Scientist: The target is an HD/PDEase domain-containing protein from Sulfoacidibacillus: MTRTVEVSILSPEQQRDTIQLMSLYQTDQAHCERVMHFSRQLFTLTKSVGFSHEQPLRQNSNEHQLLLRLTLAALLHDIGHFINDKGHHKHSRYLIQTARQTTTWEKKVRDDVAALAFTHRKKADRSWLITHFKGSKELFQLAAILRVADGLDRKHAAGVRILGGQFEQDRYVLEVTGLQATHAKRLAEKKADAWKMAFGHSLALKIR

The starting nanobody, numbered sequentially along its chain, is: EVQLVESGGGLVQAGGSLRLSCVASGIRFNSFEMAWYRQPPGNERDWVATIISDYTKYADSVKGRFTVSRDNAKNTLYLQMNSLEPEDTATYYCWDFFYEIWGQGTLVTVSS

Modelled complex:
């Protein structure tokens, strides 16, 4: 699965950069690829009919730029473990901001990706909107997505699939299945604190 | 259950055109990311084109000749192929990213 997944949103250079960085810093590449996949599935669901009480906008000229940032952040969120497991989210931010491979990226992309990697750990803080995302609610929503996606694969063991989701009453219910679904439900729900801040409703998981 | 079914393949002379269709069924409509791949005889499956919302991207070998599009109301992905060359001979597959599923494929043969 690992290297044959098409990440066509990335330029050839970005694809090469992310592979090089994950390899150089001995990252669990399979985990990061699963988190990237879950993140993009969650992103898709947030753009679908039925995510909220109102119809979502049919198109957003910024959607592929948001997906680019989310994809890069998901692939690179754990590279800081190479430095130290404690505080790896801080180390991931540092490495993304300073690595030779990322110096060719647009500065805004690099900074946004670094902020997303930083905020994937610890309790969510409403101040992140200002301190890390410069008031961008959209970037904060990506952080919420990445945190839930990371929780879905927290055990690094695969065995979880997202089937879909729907809005029920005052909460969004994500349907999951697979051998690891019980663990994924518990761990992803623990990381849904930013989701409520970002989207205004709670997230729950239902095992099918 | 979720299924993708391709159609529109066939025999065409070099320089000709074909339009492939991929109809999605059993999927709640709003497939966000879909792609076309092709597998030339005796070779591996190669990426051709991707559509993500309004964003499209193409392999260099088909850029300018092929156009991916979709009709969300009909749950259908299209590949318009113009200026076909014998090297375009392949079985063409559609792919849905969310469900991680392939269609069965449709054969395109381009004769010289």
């Amino acid at each position: 699965m690992t290297r044959t997944v098409e990440v066509s949103i990335l330029s050839p250079e970005q694809q090469r950069d992310t592979i090089q960085l994950m390899s150089l810093y001995q990252t669990d590449q399979a985990h990061c690829e699963r988190v990237m996949h879950f993140s993009r599935q969650l992103f898709t669901l947030t753009k679908s009919v039925g995510f909220s009480h109102e119809q979502p906008l049919r198109q957003n000229s910024n959607e592929h730029q948001l997906l680019l940032r989310l994809t890069l952040a998901a692939l690179l969120h754990d590279i800081g473990h190479f430095i130290n497991d404690k505080g790896h989210h801080k180390h991931s931010r540092y490495l993304i901001q300073t690595a030779r491979q990322t110096t060719t990226w647009e500065k805004k992309v690099r900074d946004d990706v670094a902020a997303l990697a930083f905020t994937h750990r610890k309790k969510a803080d409403r101040s992140w909107l200002i301190t890390h995302f410069k008031g961008s609610k959209e970037l904060f929503q990506l952080a919420a997505i990445l945190r839930v996606a990371d929780g879905l694969d927290r055990k690094h063991a695969a065995g979880v699939r997202i089937l879909g989701g729907q809005f029920e009453q005052d909460r969004y219910v994500l349907e999951v299945t697979g051998l690891q679904a019980t663990h994924a439900k518990r761990l992803a729900e623990k990381k849904a604190d930013a989701w409520k801040m970002a989207f205004g409703h709670s997230l729950a998981l239902k095992i099918r | 259950e979720v299924q993708l079914v391709e159609s529109g393949g066939g025999l065409v002379q070099a320089g000709g055109s074909l339009r492939l269709s991929c109809v999605a069924s059993g999927i709640r409509f709003n497939s966000f990311e879909m792609a076309w791949y092709r597998q030339p005889p005796g070779n591996e499956r190669d990426w051709v084109a991707t559509i993500i919302s309004d964003y499209t991207k193409y392999a260099d070998s088909v850029k300018g000749r092929f156009t991916v599009s979709r009709d969300n109301a009909k749950n259908t992905l299209y590949l318009q192929m113009n200026s076909l060359e014998p090297e375009d001979t392949a079985t063409y597959y559609c792919w849905d990213f969310f469900y991680e599923i392939w269609g069965q494929g449709t054969l395109v043969t381009v004769s010289s």

Colleague: All structures and binding changes here are computed predictions, not measurements.

Scientist: The first trial is E33D/Y55Q. Binder E33 in CDR1 forms a salt bridge with target R40, and Y55 in CDR2 rests on target I9 and H64. Would these swaps disrupt binding?

Colleague: Yes, predicted binding is badly disrupted, so the start remains the running best. No reliable pose emerges. Aspartate may be too short for the bridge, or glutamine a poor substitute for the ring.

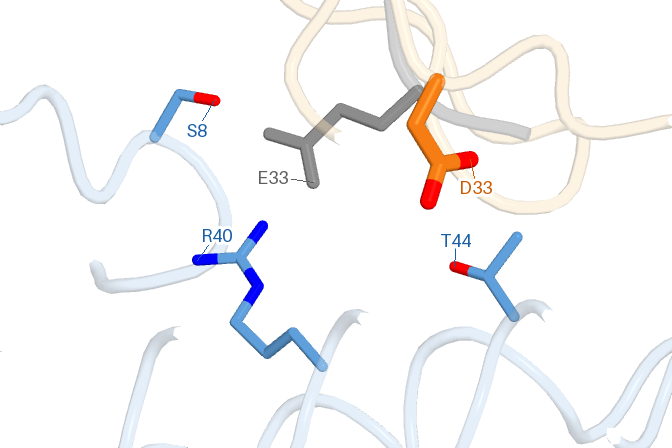
E33D overlaid on the earlier pose near target S8, R40 and T44, with the old side chain gray, the new orange and target residues blue. Here and below, any dashes link polar atoms that lie close in one sampled model; the text counts only contacts that most of the models share.

Scientist: Binder S53 in CDR2 hydrogen-bonds to target E63. Could S53V weaken the interaction?

Colleague: Unlikely; it should stay similar, and serine is kept. Valine leans on target Q59, while binder W47 loses target S8. The hydrogen bond seems dispensable here.

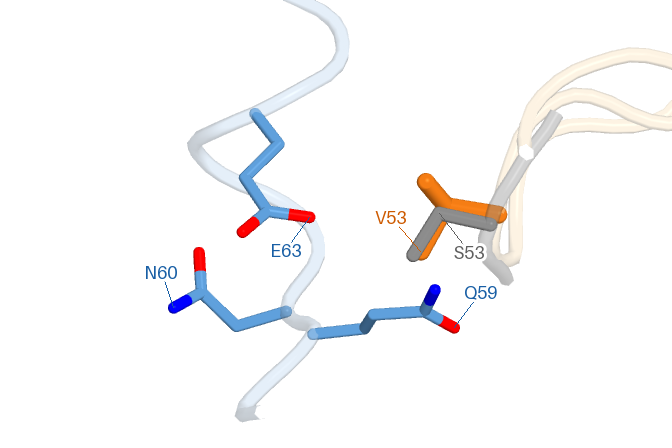
S53V with target Q59, N60 and E63.

Scientist: Binder I52 in CDR2 sits against target I9 and L67. Following I52E, how does binding compare with the running best?

Colleague: It is predicted to be worse, so isoleucine stays. Glutamate keeps target I9 and hydrogen-bonds to H64 but gives up L67, and binder Y55 loses I9. A charge probably suits this greasy patch poorly.

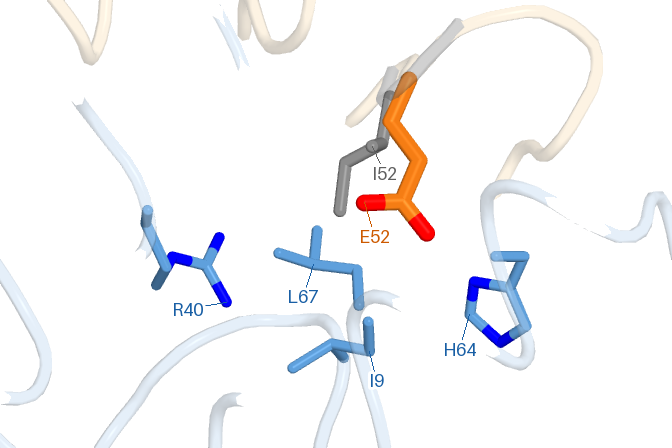
I52E with target I9, H64 and L67.

Scientist: Binder F32 in CDR1 contacts target F43, T44 and E63. F98 in CDR3 covers target Q41, T44, L45 and G164, and its backbone hydrogen-bonds to Q41. Judge F32L/F98I: does binding drop?

Colleague: Yes, it drops steeply in the prediction, with no dependable pose, and both swaps are discarded. Branched side chains may not cover the target helix as the rings did, though either swap could be responsible.

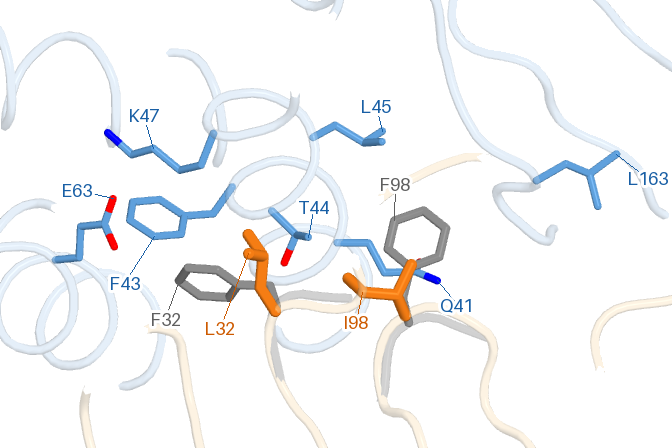
F32L/F98I overlaid on the earlier pose near target Q41, F43, T44 and L45.

Scientist: In CDR3, binder F97 lies on target H37 and R40, while E100 touches and hydrogen-bonds to H37. Is F97N/E100Q likely to gain or lose affinity?

Colleague: Likely to lose it, so neither is kept. Asparagine only grazes target H37 and R40, and glutamine meets H37 without the hydrogen bond. Those losses plausibly outweigh binder F32's new contact with target K47.

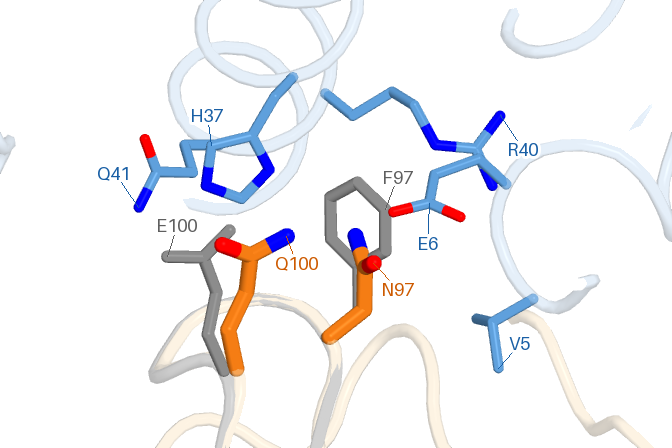
F97N/E100Q with target H37, R40 and Q41.

Scientist: Binder N30 in CDR1 hydrogen-bonds to target S48, and I52 contacts target I9 and L67. Would N30R/I52L disrupt binding?

Colleague: Yes, severely in the model, and we keep neither. No trustworthy pose appears. Arginine may crowd the site, or leucine's different branching may fit poorly.

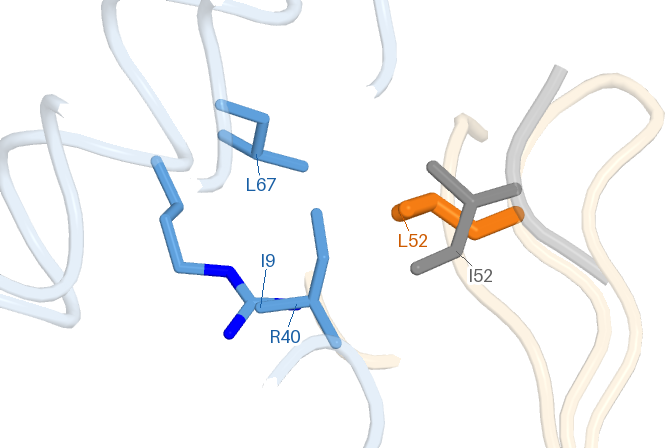
I52L with target I9, R40 and L67.

Scientist: Binder T50 in CDR2 touches and hydrogen-bonds to target S8, while Y99 in CDR3 brushes target L163. Could T50I/Y99F weaken the interaction?

Colleague: Yes, it likely weakens it greatly, so the start stands. The pose is uncertain. Both swaps remove a hydroxyl, and threonine's bond to target S8 is a plausible casualty.

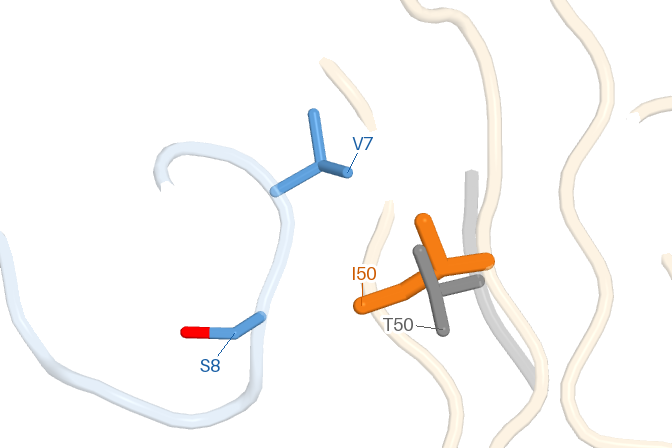
T50I with target V7 and S8.

Scientist: Back to binder F97, on target H37 and R40, and E100, bonded to H37. Following F97M/E100R, how does binding compare?

Colleague: It is predicted to be better, making this the running best. Methionine lies against target R40 and arginine against H37. Binder F32 gains target K47, while Y55 loses target I9 and K57 stops packing against target S8. Reversing the charge may help, but this pair cannot establish that.

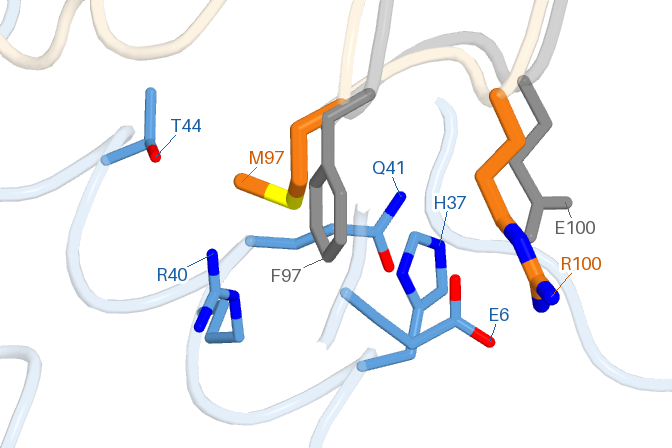
F97M/E100R with target H37, R40 and Q41.

Scientist: Binder N30 now only skims target S48. Judge N30Y: does binding drop?

Colleague: Yes, predicted binding falls sharply, so asparagine stays. No convincing pose forms; perhaps this version of CDR1 cannot accommodate the ring.

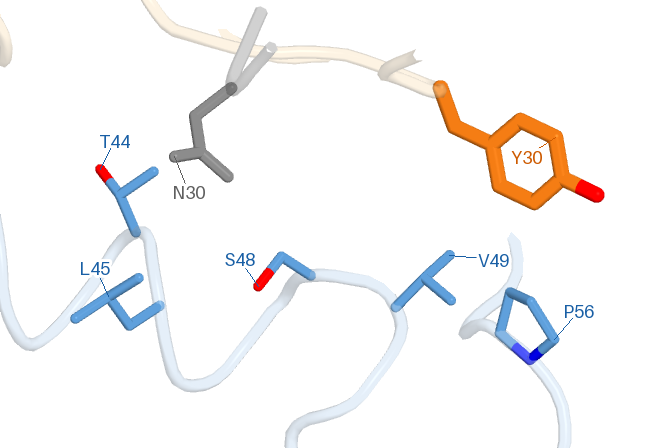
N30Y overlaid on the earlier pose near target T44, L45 and S48.

Scientist: Binder R28 in CDR1 has no lasting target contact, while F32 meets target F43, T44, K47 and E63. Is R28F/F32H likely to gain or lose affinity?

Colleague: Likely to lose a great deal, so both are dropped. The pose is unresolved. Histidine may be too polar beside target F43, though the other swap could also matter.

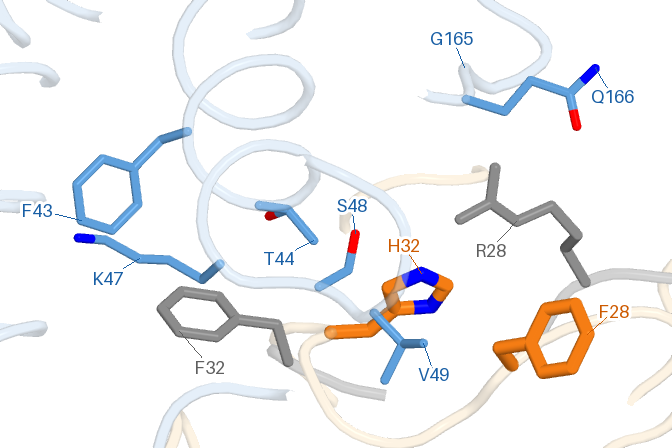
R28F/F32H overlaid on the earlier pose near target F43, T44, K47 and Q166.

Scientist: Binder F32 still has those contacts, and M97 rests on target R40. Would F32M/M97F disrupt binding?

Colleague: No, it enhances predicted binding and becomes the running best. M32 keeps target F43, T44 and K47 but leaves E63. The restored F97 just grazes target S8 and R40, and binder I52 gains target H64. Flexible methionine may settle better on the helix, although its effect isn't isolated.

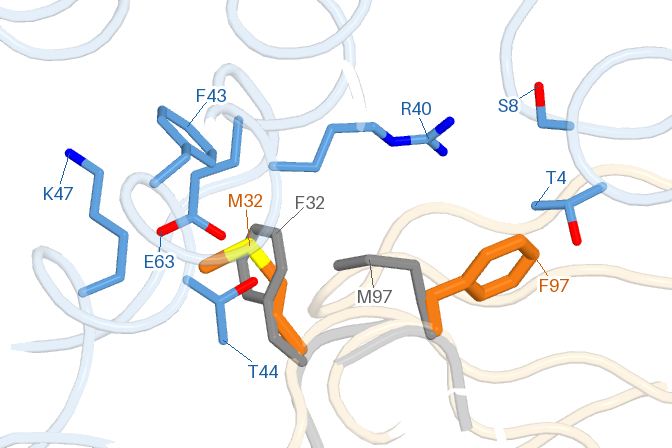
F32M/M97F with target R40, F43, T44 and K47.

Scientist: In this design, binder N30 lightly touches target T44. Could N30Y weaken the interaction here?

Colleague: Unlikely; it should strengthen it, and we carry it forward. Tyrosine nestles against target L45, S48 and G164 and hydrogen-bonds to the G165 backbone, spanning helix and strand. That apparently outweighs binder F29 losing target L45 and R28 nearing the like-charged target R208. The same swap fared badly before F32M/M97F, so perhaps methionine at 32 makes room.

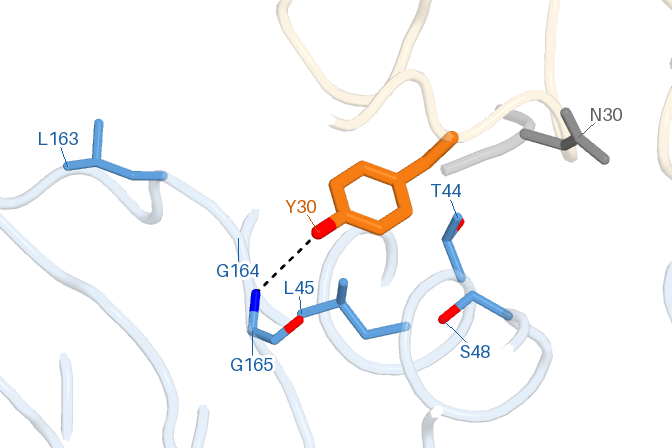
N30Y with target L45, S48, G164 and G165.

Scientist: Binder S53 now makes only faint contact with target E63. Following S53G, how does binding compare?

Colleague: It is predicted to be far worse, so serine stays. Glycine has no stable contact, the pose shifts, and binder M32 loses target F43, although R28 moves away from target R208. Serine's slight contact doesn't explain this; glycine may loosen CDR2.

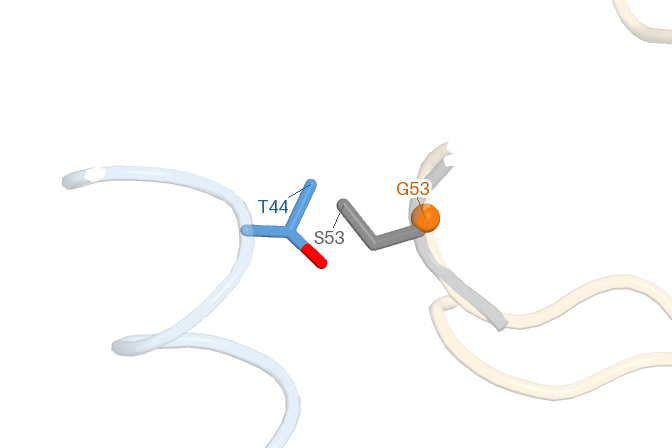
S53G near target T44, with the old binder overlaid on the new pose.

Scientist: Binder F98 covers target Q41, T44 and L45, its backbone bonded to Q41. Judge F98S: does binding drop?

Colleague: Yes, modelled binding plunges, and phenylalanine stays. No credible pose remains. Serine could still offer the backbone bond, so the large nonpolar ring is probably what matters.

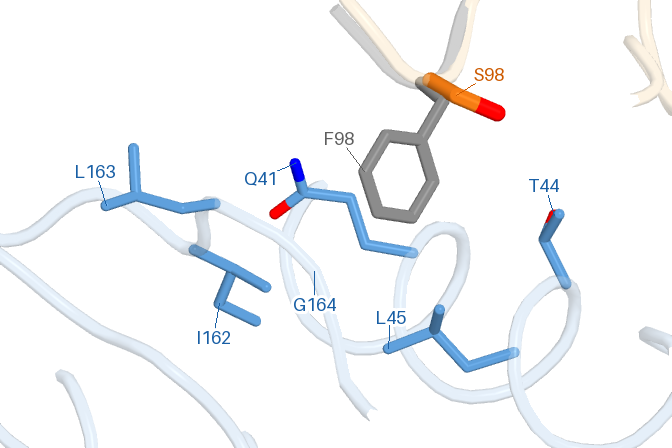
F98S overlaid on the earlier pose near target Q41, T44 and L45.

Scientist: Return to binder S53, just brushing target E63. Is S53D likely to gain or lose affinity?

Colleague: Likely to lose it heavily, so it is set aside. Aspartate finds no steady partner and the pose moves. Binder M32 loses target K47, and R100 loses its hydrogen bond to target H37. Repulsion from target E63 may contribute.

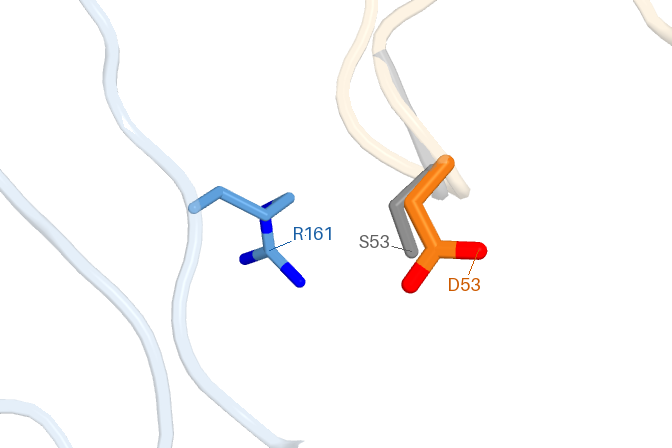
S53D with target R161, the old binder overlaid on the new pose.

Scientist: Binder F98 lies across target Q41, T44 and L45, and Y99 grazes target L163. Would F98S/Y99V disrupt binding?

Colleague: Yes, predicted binding is badly disrupted, and neither is kept. Serine scarcely reaches target Q41, and valine holds no contact. The pose slips, pulling binder Y30 from target G164 and G165. F98S alone could account for the drop.

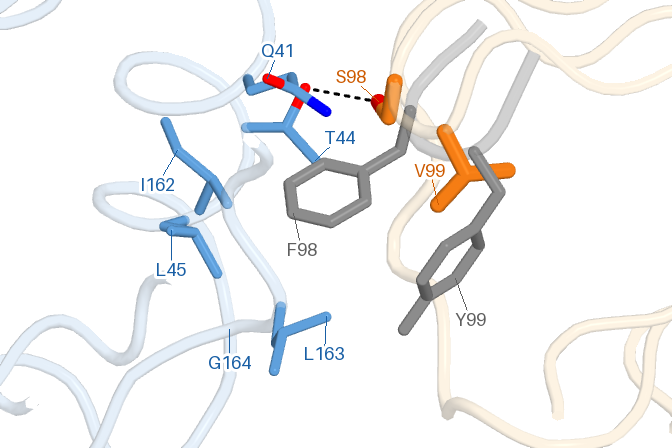
F98S/Y99V with target Q41, T44, L45 and L163.

Scientist: Binder R100 rests on target H37 and hydrogen-bonds to it. Could R100E weaken the interaction?

Colleague: Yes, it likely weakens it greatly, so arginine stays. The pose shifts and glutamate bonds to target S8 instead. Binder W47 loses its S8 contact, T50 its S8 bond, and F97 its contact with target E6. Glutamate did reach H37 in the starting design, so arginine's reach or charge seems to matter in this particular setting.

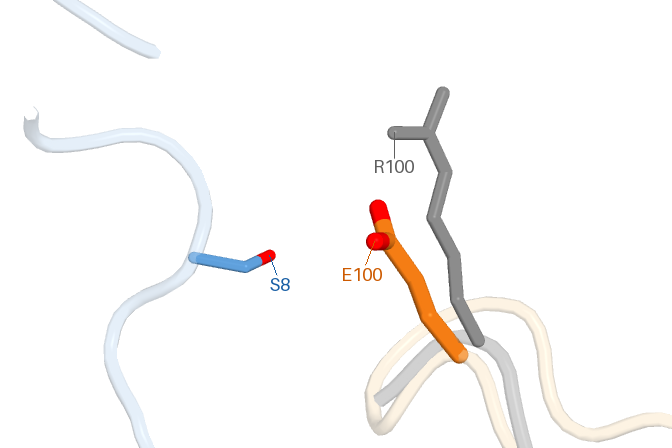
R100E with target S8, the old binder overlaid on the new pose.

Scientist: Binder S53 skims target E63, and K57 in CDR2 hydrogen-bonds to the backbone of target S8 and L10. Following S53N/K57I, how does binding compare?

Colleague: It is predicted to be far worse, and both are dropped. In a different pose, asparagine brushes target T44, L45 and S48, while isoleucine meets target L67. Isoleucine cannot make lysine's side-chain hydrogen bonds, which may matter, but either swap could be responsible.

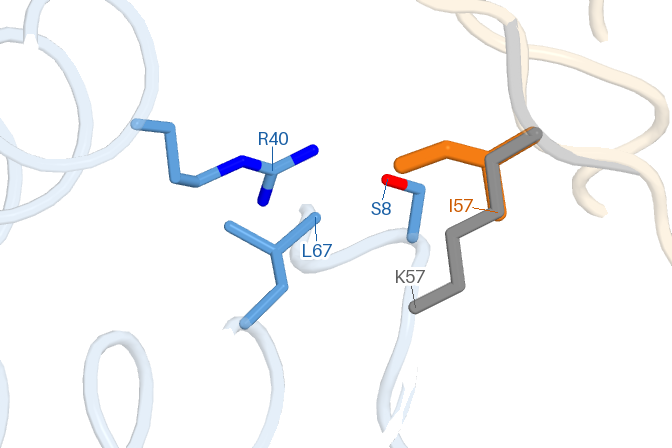
K57I with target S8, R40 and L67, the old binder overlaid on the new pose.

Scientist: Which design is best overall?

Colleague: The one carrying N30Y/F32M/E100R, predicted to bind far better than the start, with a confidently modelled interface: EVQLVESGGGLVQAGGSLRLSCVASGIRFYSMEMAWYRQPPGNERDWVATIISDYTKYADSVKGRFTVSRDNAKNTLYLQMNSLEPEDTATYYCWDFFYRIWGQGTLVTVSS

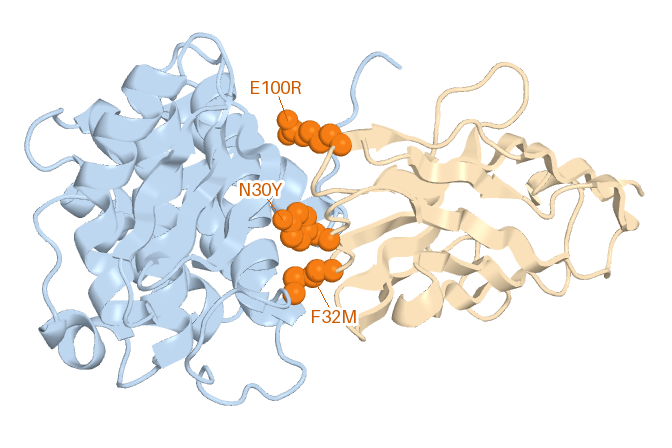
The final complex, target pale blue and binder pale orange, with side chains that differ from the start as orange spheres.

Scientist: What does this target want from a binder?

Colleague: The predictions favor large, mostly nonpolar side chains along the target's Q41 to S48 stretch: binder F98, M32 and Y30, with the tyrosine helping only once F32M/M97F was in place. They also favor arginine at 100 against target H37, and nonpolar I52 against target I9 and L67.

The best model retains binder E33's salt bridge to target R40 and the hydrogen bonds from T50 and K57 to the target's S8 to L10 loop, though none was tested alone. They suggest keeping an acid, a hydroxyl and a long donor, respectively. The predictions argue against serine at 98, glycine or aspartate at 53, and glutamate at 52 or, in this final design, at 100.